# Antibody variants against a bacterial cofactor biosynthesis protein

The target was a bacterial protein containing a dinitrogenase iron-molybdenum cofactor biosynthesis domain, and the binder was an antibody Fv.

Target sequence: MNPLIAVTSQNRKTVTSHAGLCRKFWLYPIENGMPGERRLVELAKDESFRATPGGLPAALTGITAFISQGMGQGMLMRLQRMGVQGWITAEADPDAAVQAFLRGEASAQPEEHGPEQDHDHEDEDED

Starting design: VH: EVQLQQSGPELVKPGASVKISCKASGYTFTNYAMHWVKQSHGKSLEWVGYTSAFFGITGYNQKFKSKATLTLDNSSRTAYMELRSLTSEDSAVYYCVRGRNPGIGMNAGYWGQGTTLTVSS VL: DIKMTQSPSSMYASLGERVTITCKASQGDSSTLSWFQQKPGKSPKTLIYRADRLEDGVPSRFSGSGSGQDYSLTISSLEYEDMGIYYCLQRDILTATFGAGTKLELK

The two are predicted to dock like this:
Amino acid sequence: MNPLIAVTSQNRKTVTSHAGLCRKFWLYPIENGMPGERRLVELAKDESFRATPGGLPAALTGITAFISQGMGQGMLMRLQRMGVQGWITAEADPDAAVQAFLRGEASAQPEEHGPEQDHDHEDEDED
Amino acid sequence: EVQLQQSGPELVKPGASVKISCKASGYTFTNYAMHWVKQSHGKSLEWVGYTSAFFGITGYNQKFKSKATLTLDNSSRTAYMELRSLTSEDSAVYYCVRGRNPGIGMNAGYWGQGTTLTVSS
Amino acid sequence: DIKMTQSPSSMYASLGERVTITCKASQGDSSTLSWFQQKPGKSPKTLIYRADRLEDGVPSRFSGSGSGQDYSLTISSLEYEDMGIYYCLQRDILTATFGAGTKLELK
């Protein structure tokens, strides 16, 4: 079974700057240590990290790593609990982010309170 | 406090096999790939390959694919390199090396003390 | 496979001299280029990663530079404890190649 890496990509072109709001992800199977052909997945409206406390949305089942340009400590702890490596990339390109992770580049620091204040202005979901 | 403690020197005859161990401490063993490096004649360094428990994969430099077998024992936090069909060309110091960060690549951060292998008749 | 050309293979230098060691890597970029020091009887130790970033605890007299194929390690003022063998390493996900090494000896 091939390891699977998820990369946040709300616009399908670049890595998303804040993982908690993201609903679209590139999934990269890792074949013999190298990224294979990626596929796009999207969470259903009722499928979210908030709707799956302590776990992962169904669309992300089986991932081994989760990459974004930003995520908070709470997300990192959730991922760790699930045995998933969270990794914060400086790369804007999803392919480049996966390559950098596999090469063993350092993760950036987690957001303490990221753009969550901006979050409240954009999303009216039940918290 | 990352520490990599390798098994002691080996003196073996041509044609034999040897298994070198690397006991790790001070970190979450399964989060980092373990690499192996051969040092010949006190200078020449060659990357042998790696094992990653996190990804469940092992990879080799093509030169060593028929010579070395890399394994892990997660319960004892120990990495192993077995070298088979030994010849004098295999006499070297072998290092285990942990990556600086999670991932696969040889981003060397921490080195074991080395294990000297002497293959002699 | 990455071809590495490291120069010189050995050199003599006096205390206080500026020393420069070079590497040419056929592939990769500065983000994956590292430099190592091996003192006599010791394991190699990382000095520089990402071509120009000093590892913690490495004296500031060491610096790295370069991009593309060409990289240098510089010791601004040689000290006695700097004797040993220096290596560059270029890598990608599934491959890694060390330079042949530069033995640095006191003149």
């Amino acid at each position: 079974m091939n390891p699977l890496i998820a990369v946040t990509s709300q616009n399908r072109k670049t890595v998303t700057s804040h993982a908690g709001l993201c609903r679209k992800f590139w999934l990269y199977p890792i074949e013999n240590g190298m990224p294979g052909e990626r596929r796009l997945v999207e969470l259903a409206k009722d499928e979210s990290f908030r709707a799956t406390p302590g776990g992962l949305p169904a669309a992300l089942t089986g991932i081994t790593a989760f990459i974004s340009q930003g995520m908070g400590q709470g997300m990192l702890m959730r991922l760790q609990r699930m045995g998933v490596q969270g990794w914060i990339t400086a790369e804007a390109d999803p392919d480049a982010a996966v390559q950098a992770f596999l090469r063993g580049e350092a993760s950036a620091q987690p957001e303490e309170h990221g753009p969550e204040q901006d979050h409240d202005h954009e999303d009216e979901d039940e918290d | 406090e990352v520490q990599l403690q390798q098994s002691g020197p080996e003196l073996v005859k041509p044609g034999a096999s040897v298994k070198i161990s690397c006991k790790a401490s001070g970190y979450t063993f399964t989060n980092y790939a373990m690499h192996w490096v051969k040092q010949s004649h006190g200078k020449s360094l060659e990357w042998v390959g790696y094992t990653s428990a996190f990804f469940g994969i092992t990879g080799y430099n093509q030169k060593f694919k028929s010579k070395a077998t890399l394994t892990l024992d997660n319960s004892s936090r120990t990495a192993y390199m077995e070298l088979r069909s030994l010849t004098s060309e295999d006499s070297a110091v072998y290092y285990c090396v942990r990556g600086r960060n999670p991932g696969i690549g040889m981003n060397a951060g921490y080195w074991g003390q080395g294990t000297t292998l002497t293959v002699s008749s | 496979d990455i071809k590495m050309t490291q120069s010189p293979s050995s050199m003599y230098a006096s205390l206080g001299e500026r020393v420069t060691i070079t590497c040419k890597a056929s592939q990769g970029d500065s983000s994956t280029l590292s430099w190592f020091q091996q003192k006599p009887g010791k394991s190699p130790k990382t000095l520089i990663y990402r071509a120009d970033r000093l590892e913690d605890g490495v004296p500031s007299r060491f610096s790295g530079s370069g991009s593309g194929q060409d990289y240098s390690l510089t010791i601004s003022s040689l000290e006695y404890e700097d004797m040993g063998i220096y290596y560059c390493l270029q890598r990608d996900i599934l491959t890694a190649t060390f330079g042949a090494g530069t033995k640095l000896e006191l003149k």

All structures and binding changes were predicted computationally, not measured. H: and L: mark the antibody's heavy and light chains, numbered sequentially; unprefixed residues are the target's.

In the starting design, CDR-H3 lay along a helix end and the following loop, hydrogen bonding to the backbone of Leu102 and Gly104. In CDR-H2, H:Phe54 rested against Thr64 and Gln85, and H:Phe55 against Pro3, Phe101 and Leu102. L:Ile93 and L:Leu94 covered Met34 and its surroundings, while L:Arg50 and L:Arg91 formed salt bridges with Glu105. Each variant was compared with its parent, the best design so far.

## 1. L:Arg91 to His

With L:Arg91 changed to His, predicted affinity increased. Histidine kept this CDR-L3 position's hydrogen bond to the Arg103 backbone, and H:Phe55 gained contact with Ile30. Neither L:His91 nor L:Arg50 formed a salt bridge with Glu105, suggesting that a compact hydrogen-bonding residue mattered more here than charge pairing. This variant became the parent.

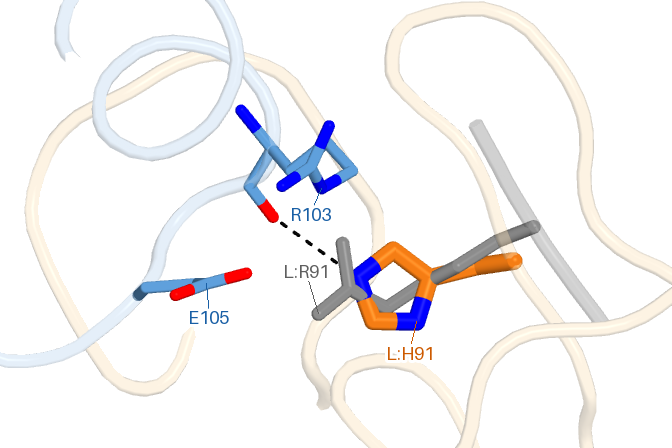
L:Arg91 to His near Arg103 and Glu105, with the old side chain gray, the new one orange and target residues blue. In every panel, a dashed line is a polar contact in that particular model; the text counts only contacts that most of the models share.

## 2. H:Gly103 to Pro

Substituting Pro for H:Gly103 put the variant far behind in the prediction. Proline pressed against Phe101 and Leu102, which glycine had only grazed, but the hydrogen bonds from H:Ile104 to Leu102 and H:Asn107 to Gly104 disappeared. Its rigid ring probably disturbed the CDR-H3 shape that aligned them.

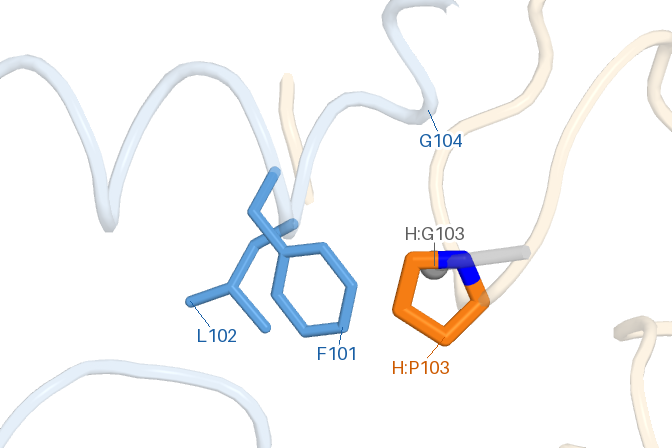
H:Gly103 to Pro beside Phe101, Leu102 and Gly104.

## 3. H:Phe55 to Ile

The H:Phe55 to Ile variant scored below the parent. Phenylalanine had spanned Pro3, Ile30, Phe101 and Leu102, whereas isoleucine reached only Pro3. H:Phe54 picked up Phe101 and L:Arg50 regained Glu105, but these gains apparently could not replace a broad ring on this hydrophobic patch.

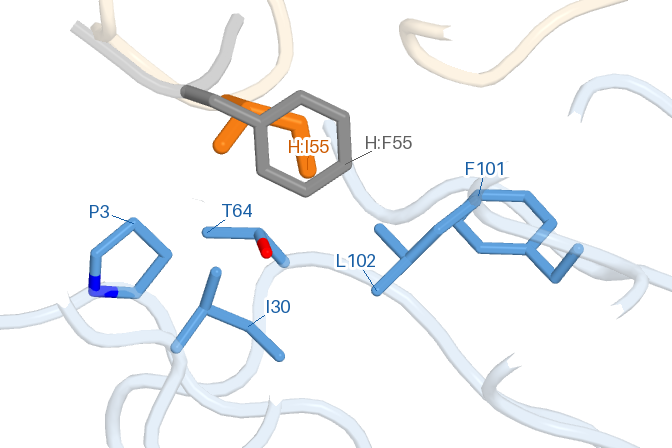
H:Phe55 to Ile among Pro3, Ile30, Thr64, Phe101 and Leu102.

## 4. H:Gly105 to Arg

Replacing H:Gly105 with Arg sharply decreased predicted affinity. Glycine had made a backbone hydrogen bond with Leu102; the variant could not be placed reliably on the target. Such a close backbone approach may leave no room for a long side chain.

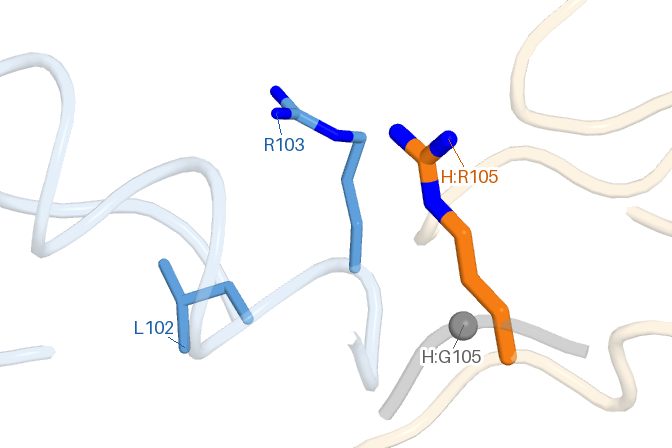
H:Gly105 to Arg near Leu102 and Arg103.

## 5. H:Asn107 to Leu

H:Asn107 to Leu was expected to give a much weaker binder. Asparagine had hydrogen bonded to the Gly104 backbone, and with leucine no dependable binding pose emerged. Leucine is similar in size but has no polar side-chain group, so losing that bond was a plausible cause.

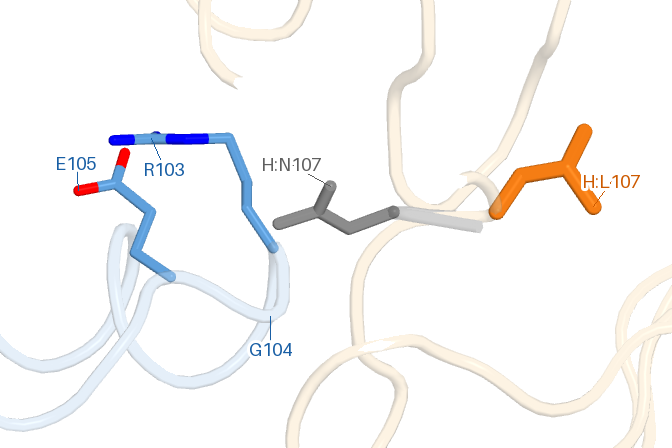
H:Asn107 to Leu, laid onto the parent's pose near Arg103, Gly104 and Glu105.

## 6. H:Phe54 to Leu

Changing H:Phe54 to Leu brought the variant out ahead in the prediction. The ring had sat against Thr64 and Gln85, while leucine only brushed these and Phe101. Neighboring H:Phe55 gained contact with Ile5, so less bulk beside this polar pair may have let it settle better. The substitution was carried forward.

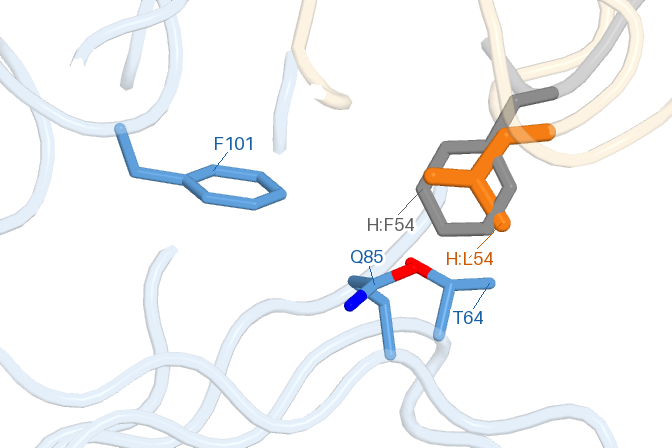
H:Phe54 to Leu beside Thr64, Gln85 and Phe101.

## 7. H:Gly103 to Asp, L:Ile93 to Phe and L:Leu94 to Val

Together, H:Gly103 to Asp, L:Ile93 to Phe and L:Leu94 to Val scored far below the parent, leaving the pose uncertain. Previously, H:Gly103 had skimmed Phe101 and Leu102, L:Ile93 had contacted Met34, Gln99, Leu102 and Arg103, and L:Leu94 had covered Gly33 and Met34. Charge beside hydrophobic residues or reshaped packing could have been responsible; the effects were not separable.

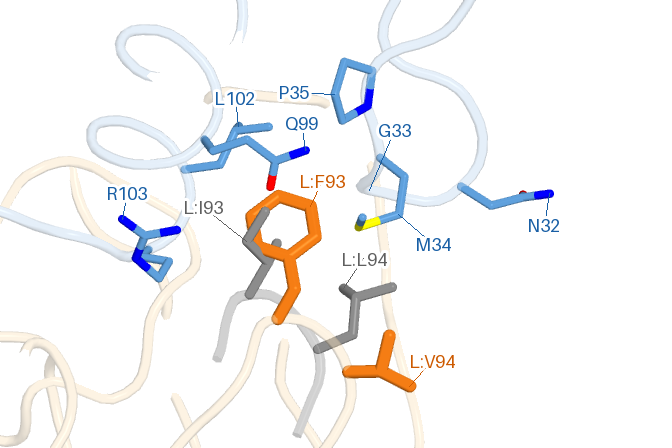
L:Ile93 to Phe and L:Leu94 to Val, laid onto the parent's pose near Gly33, Met34, Leu102 and Arg103.

## 8. H:Phe55 to Tyr, H:Pro102 to Ser and L:Ile93 to Asp

Predicted affinity fell steeply when H:Phe55 to Tyr, H:Pro102 to Ser and L:Ile93 to Asp were combined. No trustworthy pose remained. Each added polarity to a packing residue: H:Phe55 on the Phe101 patch, H:Pro102 against Gln85 and L:Ile93 between Met34 and Leu102. This variant alone could not apportion the loss.

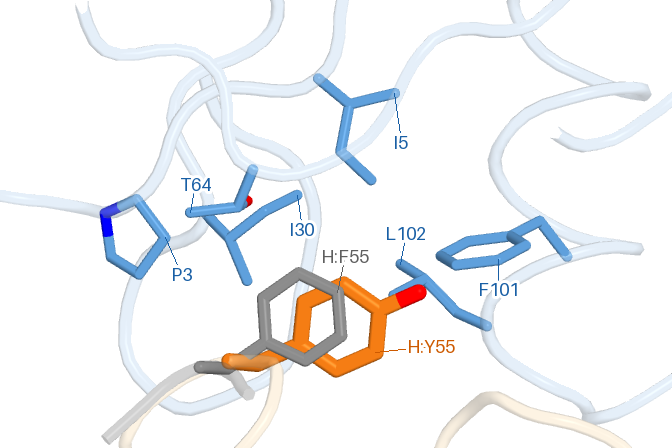
H:Phe55 to Tyr, laid onto the parent's pose near Pro3, Ile5, Ile30, Phe101 and Leu102.

## 9. H:Pro102 to Arg

On its own, H:Pro102 to Arg came out far behind in the prediction. Both residues lay against Gln85, so the contacts did not explain the drop. Proline may have been holding CDR-H3 in a favorable shape.

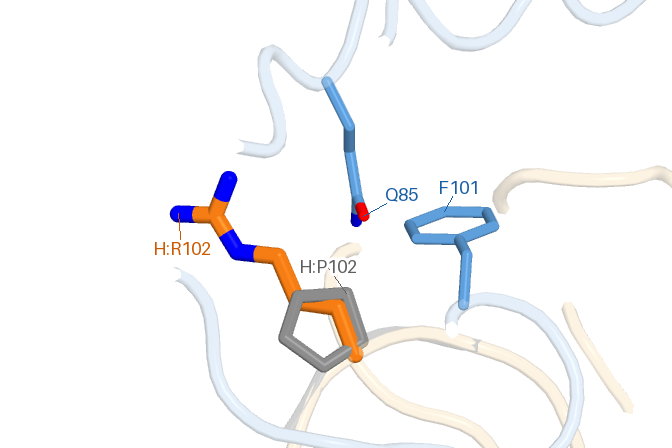
H:Pro102 to Arg near Gln85 and Phe101.

## 10. H:Ile57 to Ser, H:Asn101 to Gly and H:Gly109 to Ala

The variant combining H:Ile57 to Ser, H:Asn101 to Gly and H:Gly109 to Ala was expected to be a stronger binder. H:Asn101 had touched Gly104, Glu105 and Ala106 and hydrogen bonded to Gly104; glycine bonded to Gly104 backbone to backbone. H:Ser57 gave up a faint contact with Gly33, and position H:109 still had no steady contact.

H:Arg100 now reached Ala106, and H:Pro102 met Trp87 and Phe101. Packing was lost between H:Phe55 and Ile5, H:Ile104 and Leu102, and L:Ile93 and Gln99. CDR-H3 may have reseated, though no single substitution could be credited. All three entered the parent.

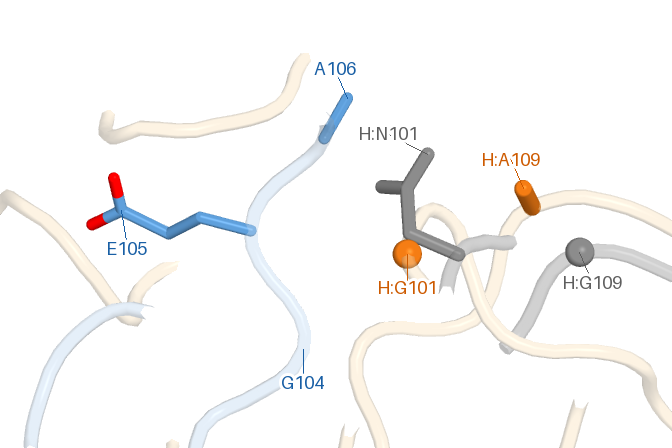
H:Asn101 to Gly and H:Gly109 to Ala, with Gly104, Glu105 and Ala106.

## 11. L:Ser31 to Thr

L:Ser31 to Thr left predicted affinity essentially unchanged. Either residue at this CDR-L1 position only grazed Glu105, so the extra methyl group seemed to add nothing. The parent was kept.

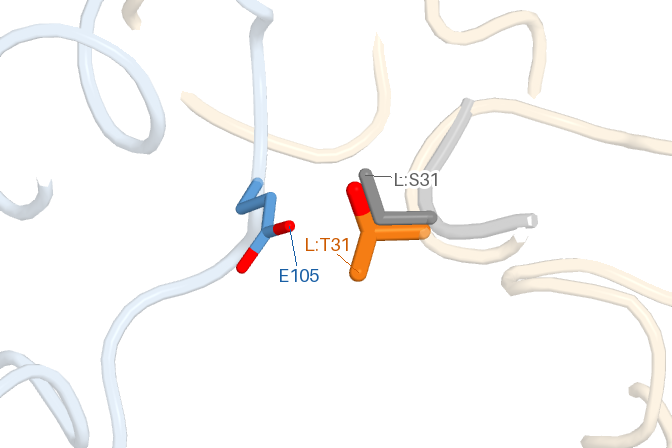
L:Ser31 to Thr near Glu105.

## 12. H:Ile104 to Val

Shortening H:Ile104 to Val scored about level with the parent, which was retained. Valine lost the contact with Gly33 but preserved the backbone hydrogen bond to Leu102, apparently the more important interaction.

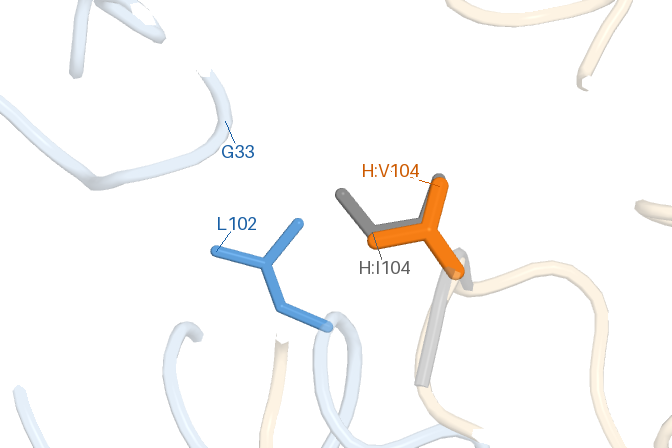
H:Ile104 to Val near Gly33 and Leu102.

## 13. L:Ile93 to Ala

Trimming L:Ile93 to Ala decreased predicted affinity. Isoleucine had contacted Met34, Leu102 and Arg103; alanine retained only Leu102. A salt bridge between L:Asp92 and Arg103 also vanished, while H:Asn31 gained a hydrogen bond to Gln85. Hydrophobic bulk here probably both filled the site and steadied the neighboring charge pair.

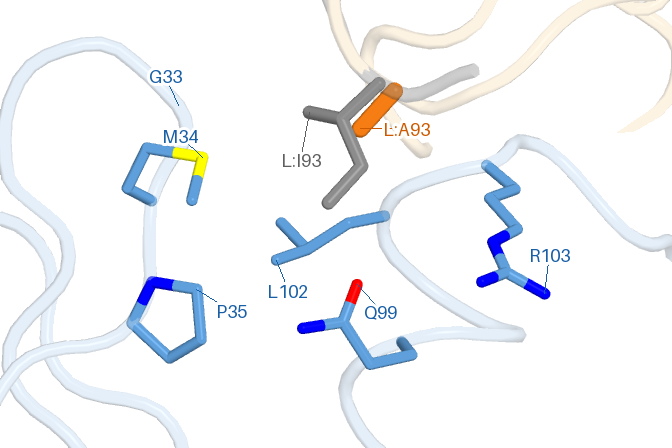
L:Ile93 to Ala among Gly33, Met34, Leu102 and Arg103.

## 14. L:Ser31 to Val

With L:Ser31 changed to Val, the prediction hardly moved, and the parent stayed. Valine, like serine, made only glancing contact with Glu105, and L:Thr32 lost its contact with Arg103. The hydroxyl at this peripheral position appeared dispensable.

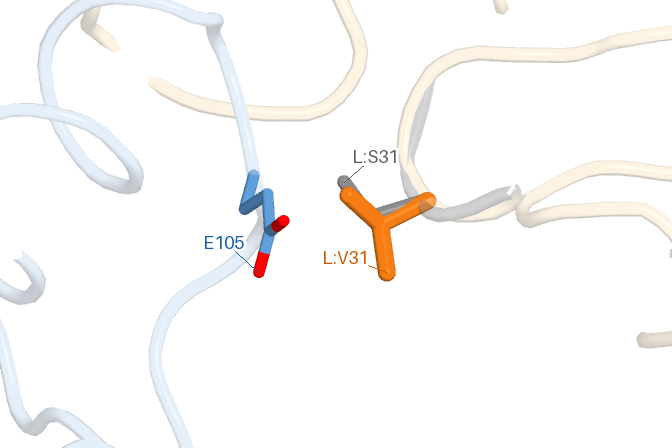
L:Ser31 to Val near Glu105.

## 15. L:Ile93 to Asp

The L:Ile93 to Asp variant scored far below the parent. Firm packing against Met34, Leu102 and Arg103 gave way to loose contact, and L:Asp92 again lost its salt bridge. The drop exceeded that for alanine, suggesting an added cost for charge beside hydrophobic residues. This substitution may also have contributed to the loss in variant 8.

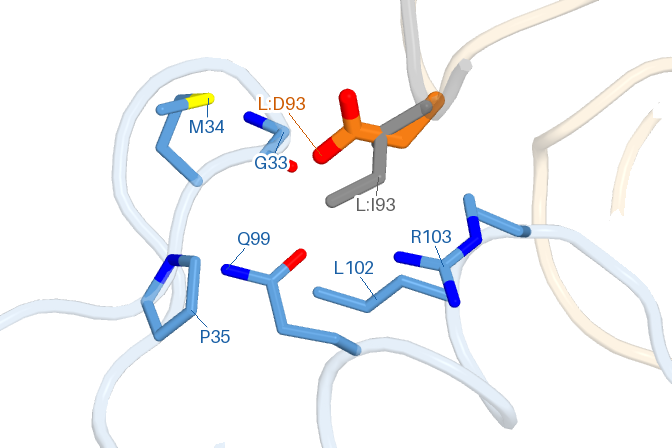
L:Ile93 to Asp among Gly33, Met34, Leu102 and Arg103.

## The final design and what the target favors

Variant 10 was the best overall, scoring far above the start with a confidently predicted interface. It carried L:Arg91 to His, H:Phe54 to Leu, H:Ile57 to Ser, H:Asn101 to Gly and H:Gly109 to Ala.

Final design: VH: EVQLQQSGPELVKPGASVKISCKASGYTFTNYAMHWVKQSHGKSLEWVGYTSALFGSTGYNQKFKSKATLTLDNSSRTAYMELRSLTSEDSAVYYCVRGRGPGIGMNAAYWGQGTTLTVSS VL: DIKMTQSPSSMYASLGERVTITCKASQGDSSTLSWFQQKPGKSPKTLIYRADRLEDGVPSRFSGSGSGQDYSLTISSLEYEDMGIYYCLQHDILTATFGAGTKLELK

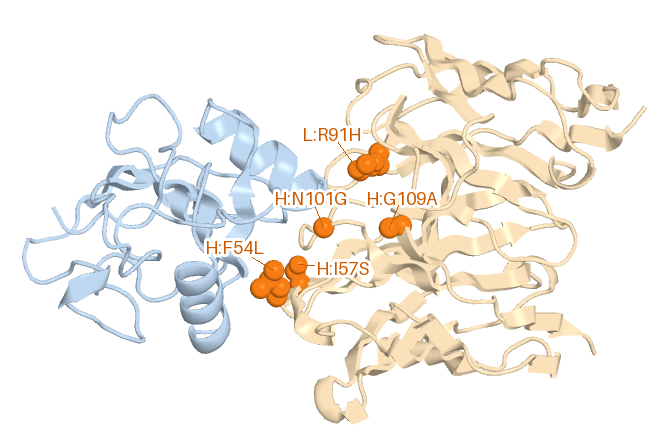
The final complex, with the target pale blue, the binder pale orange and side chains that differ from the start as orange spheres.

The predictions favored hydrogen bonds to the target backbone from Leu102 to Gly104, made by the backbones of H:Gly101, H:Ile104 and H:Gly105 and by H:Asn107 and L:His91. Around these, they favored aromatic H:Phe55 over Pro3, Phe101 and Leu102, the smaller H:Leu54 beside Thr64 and Gln85, and H:Pro102 against Gln85 and Trp87. Hydrophobic L:Ile93 suited the space between Met34 and Leu102, with L:Asp92 pairing with Arg103. L:Arg50 paired with Glu105 in the final design, but salt bridges there did not track predicted affinity.

Position L:31 tolerated Thr or Val, and H:104 tolerated Val. The predictions argued against proline at H:103, arginine at H:102 or H:105, leucine at H:107, isoleucine at H:55, and a small or acidic residue at L:93.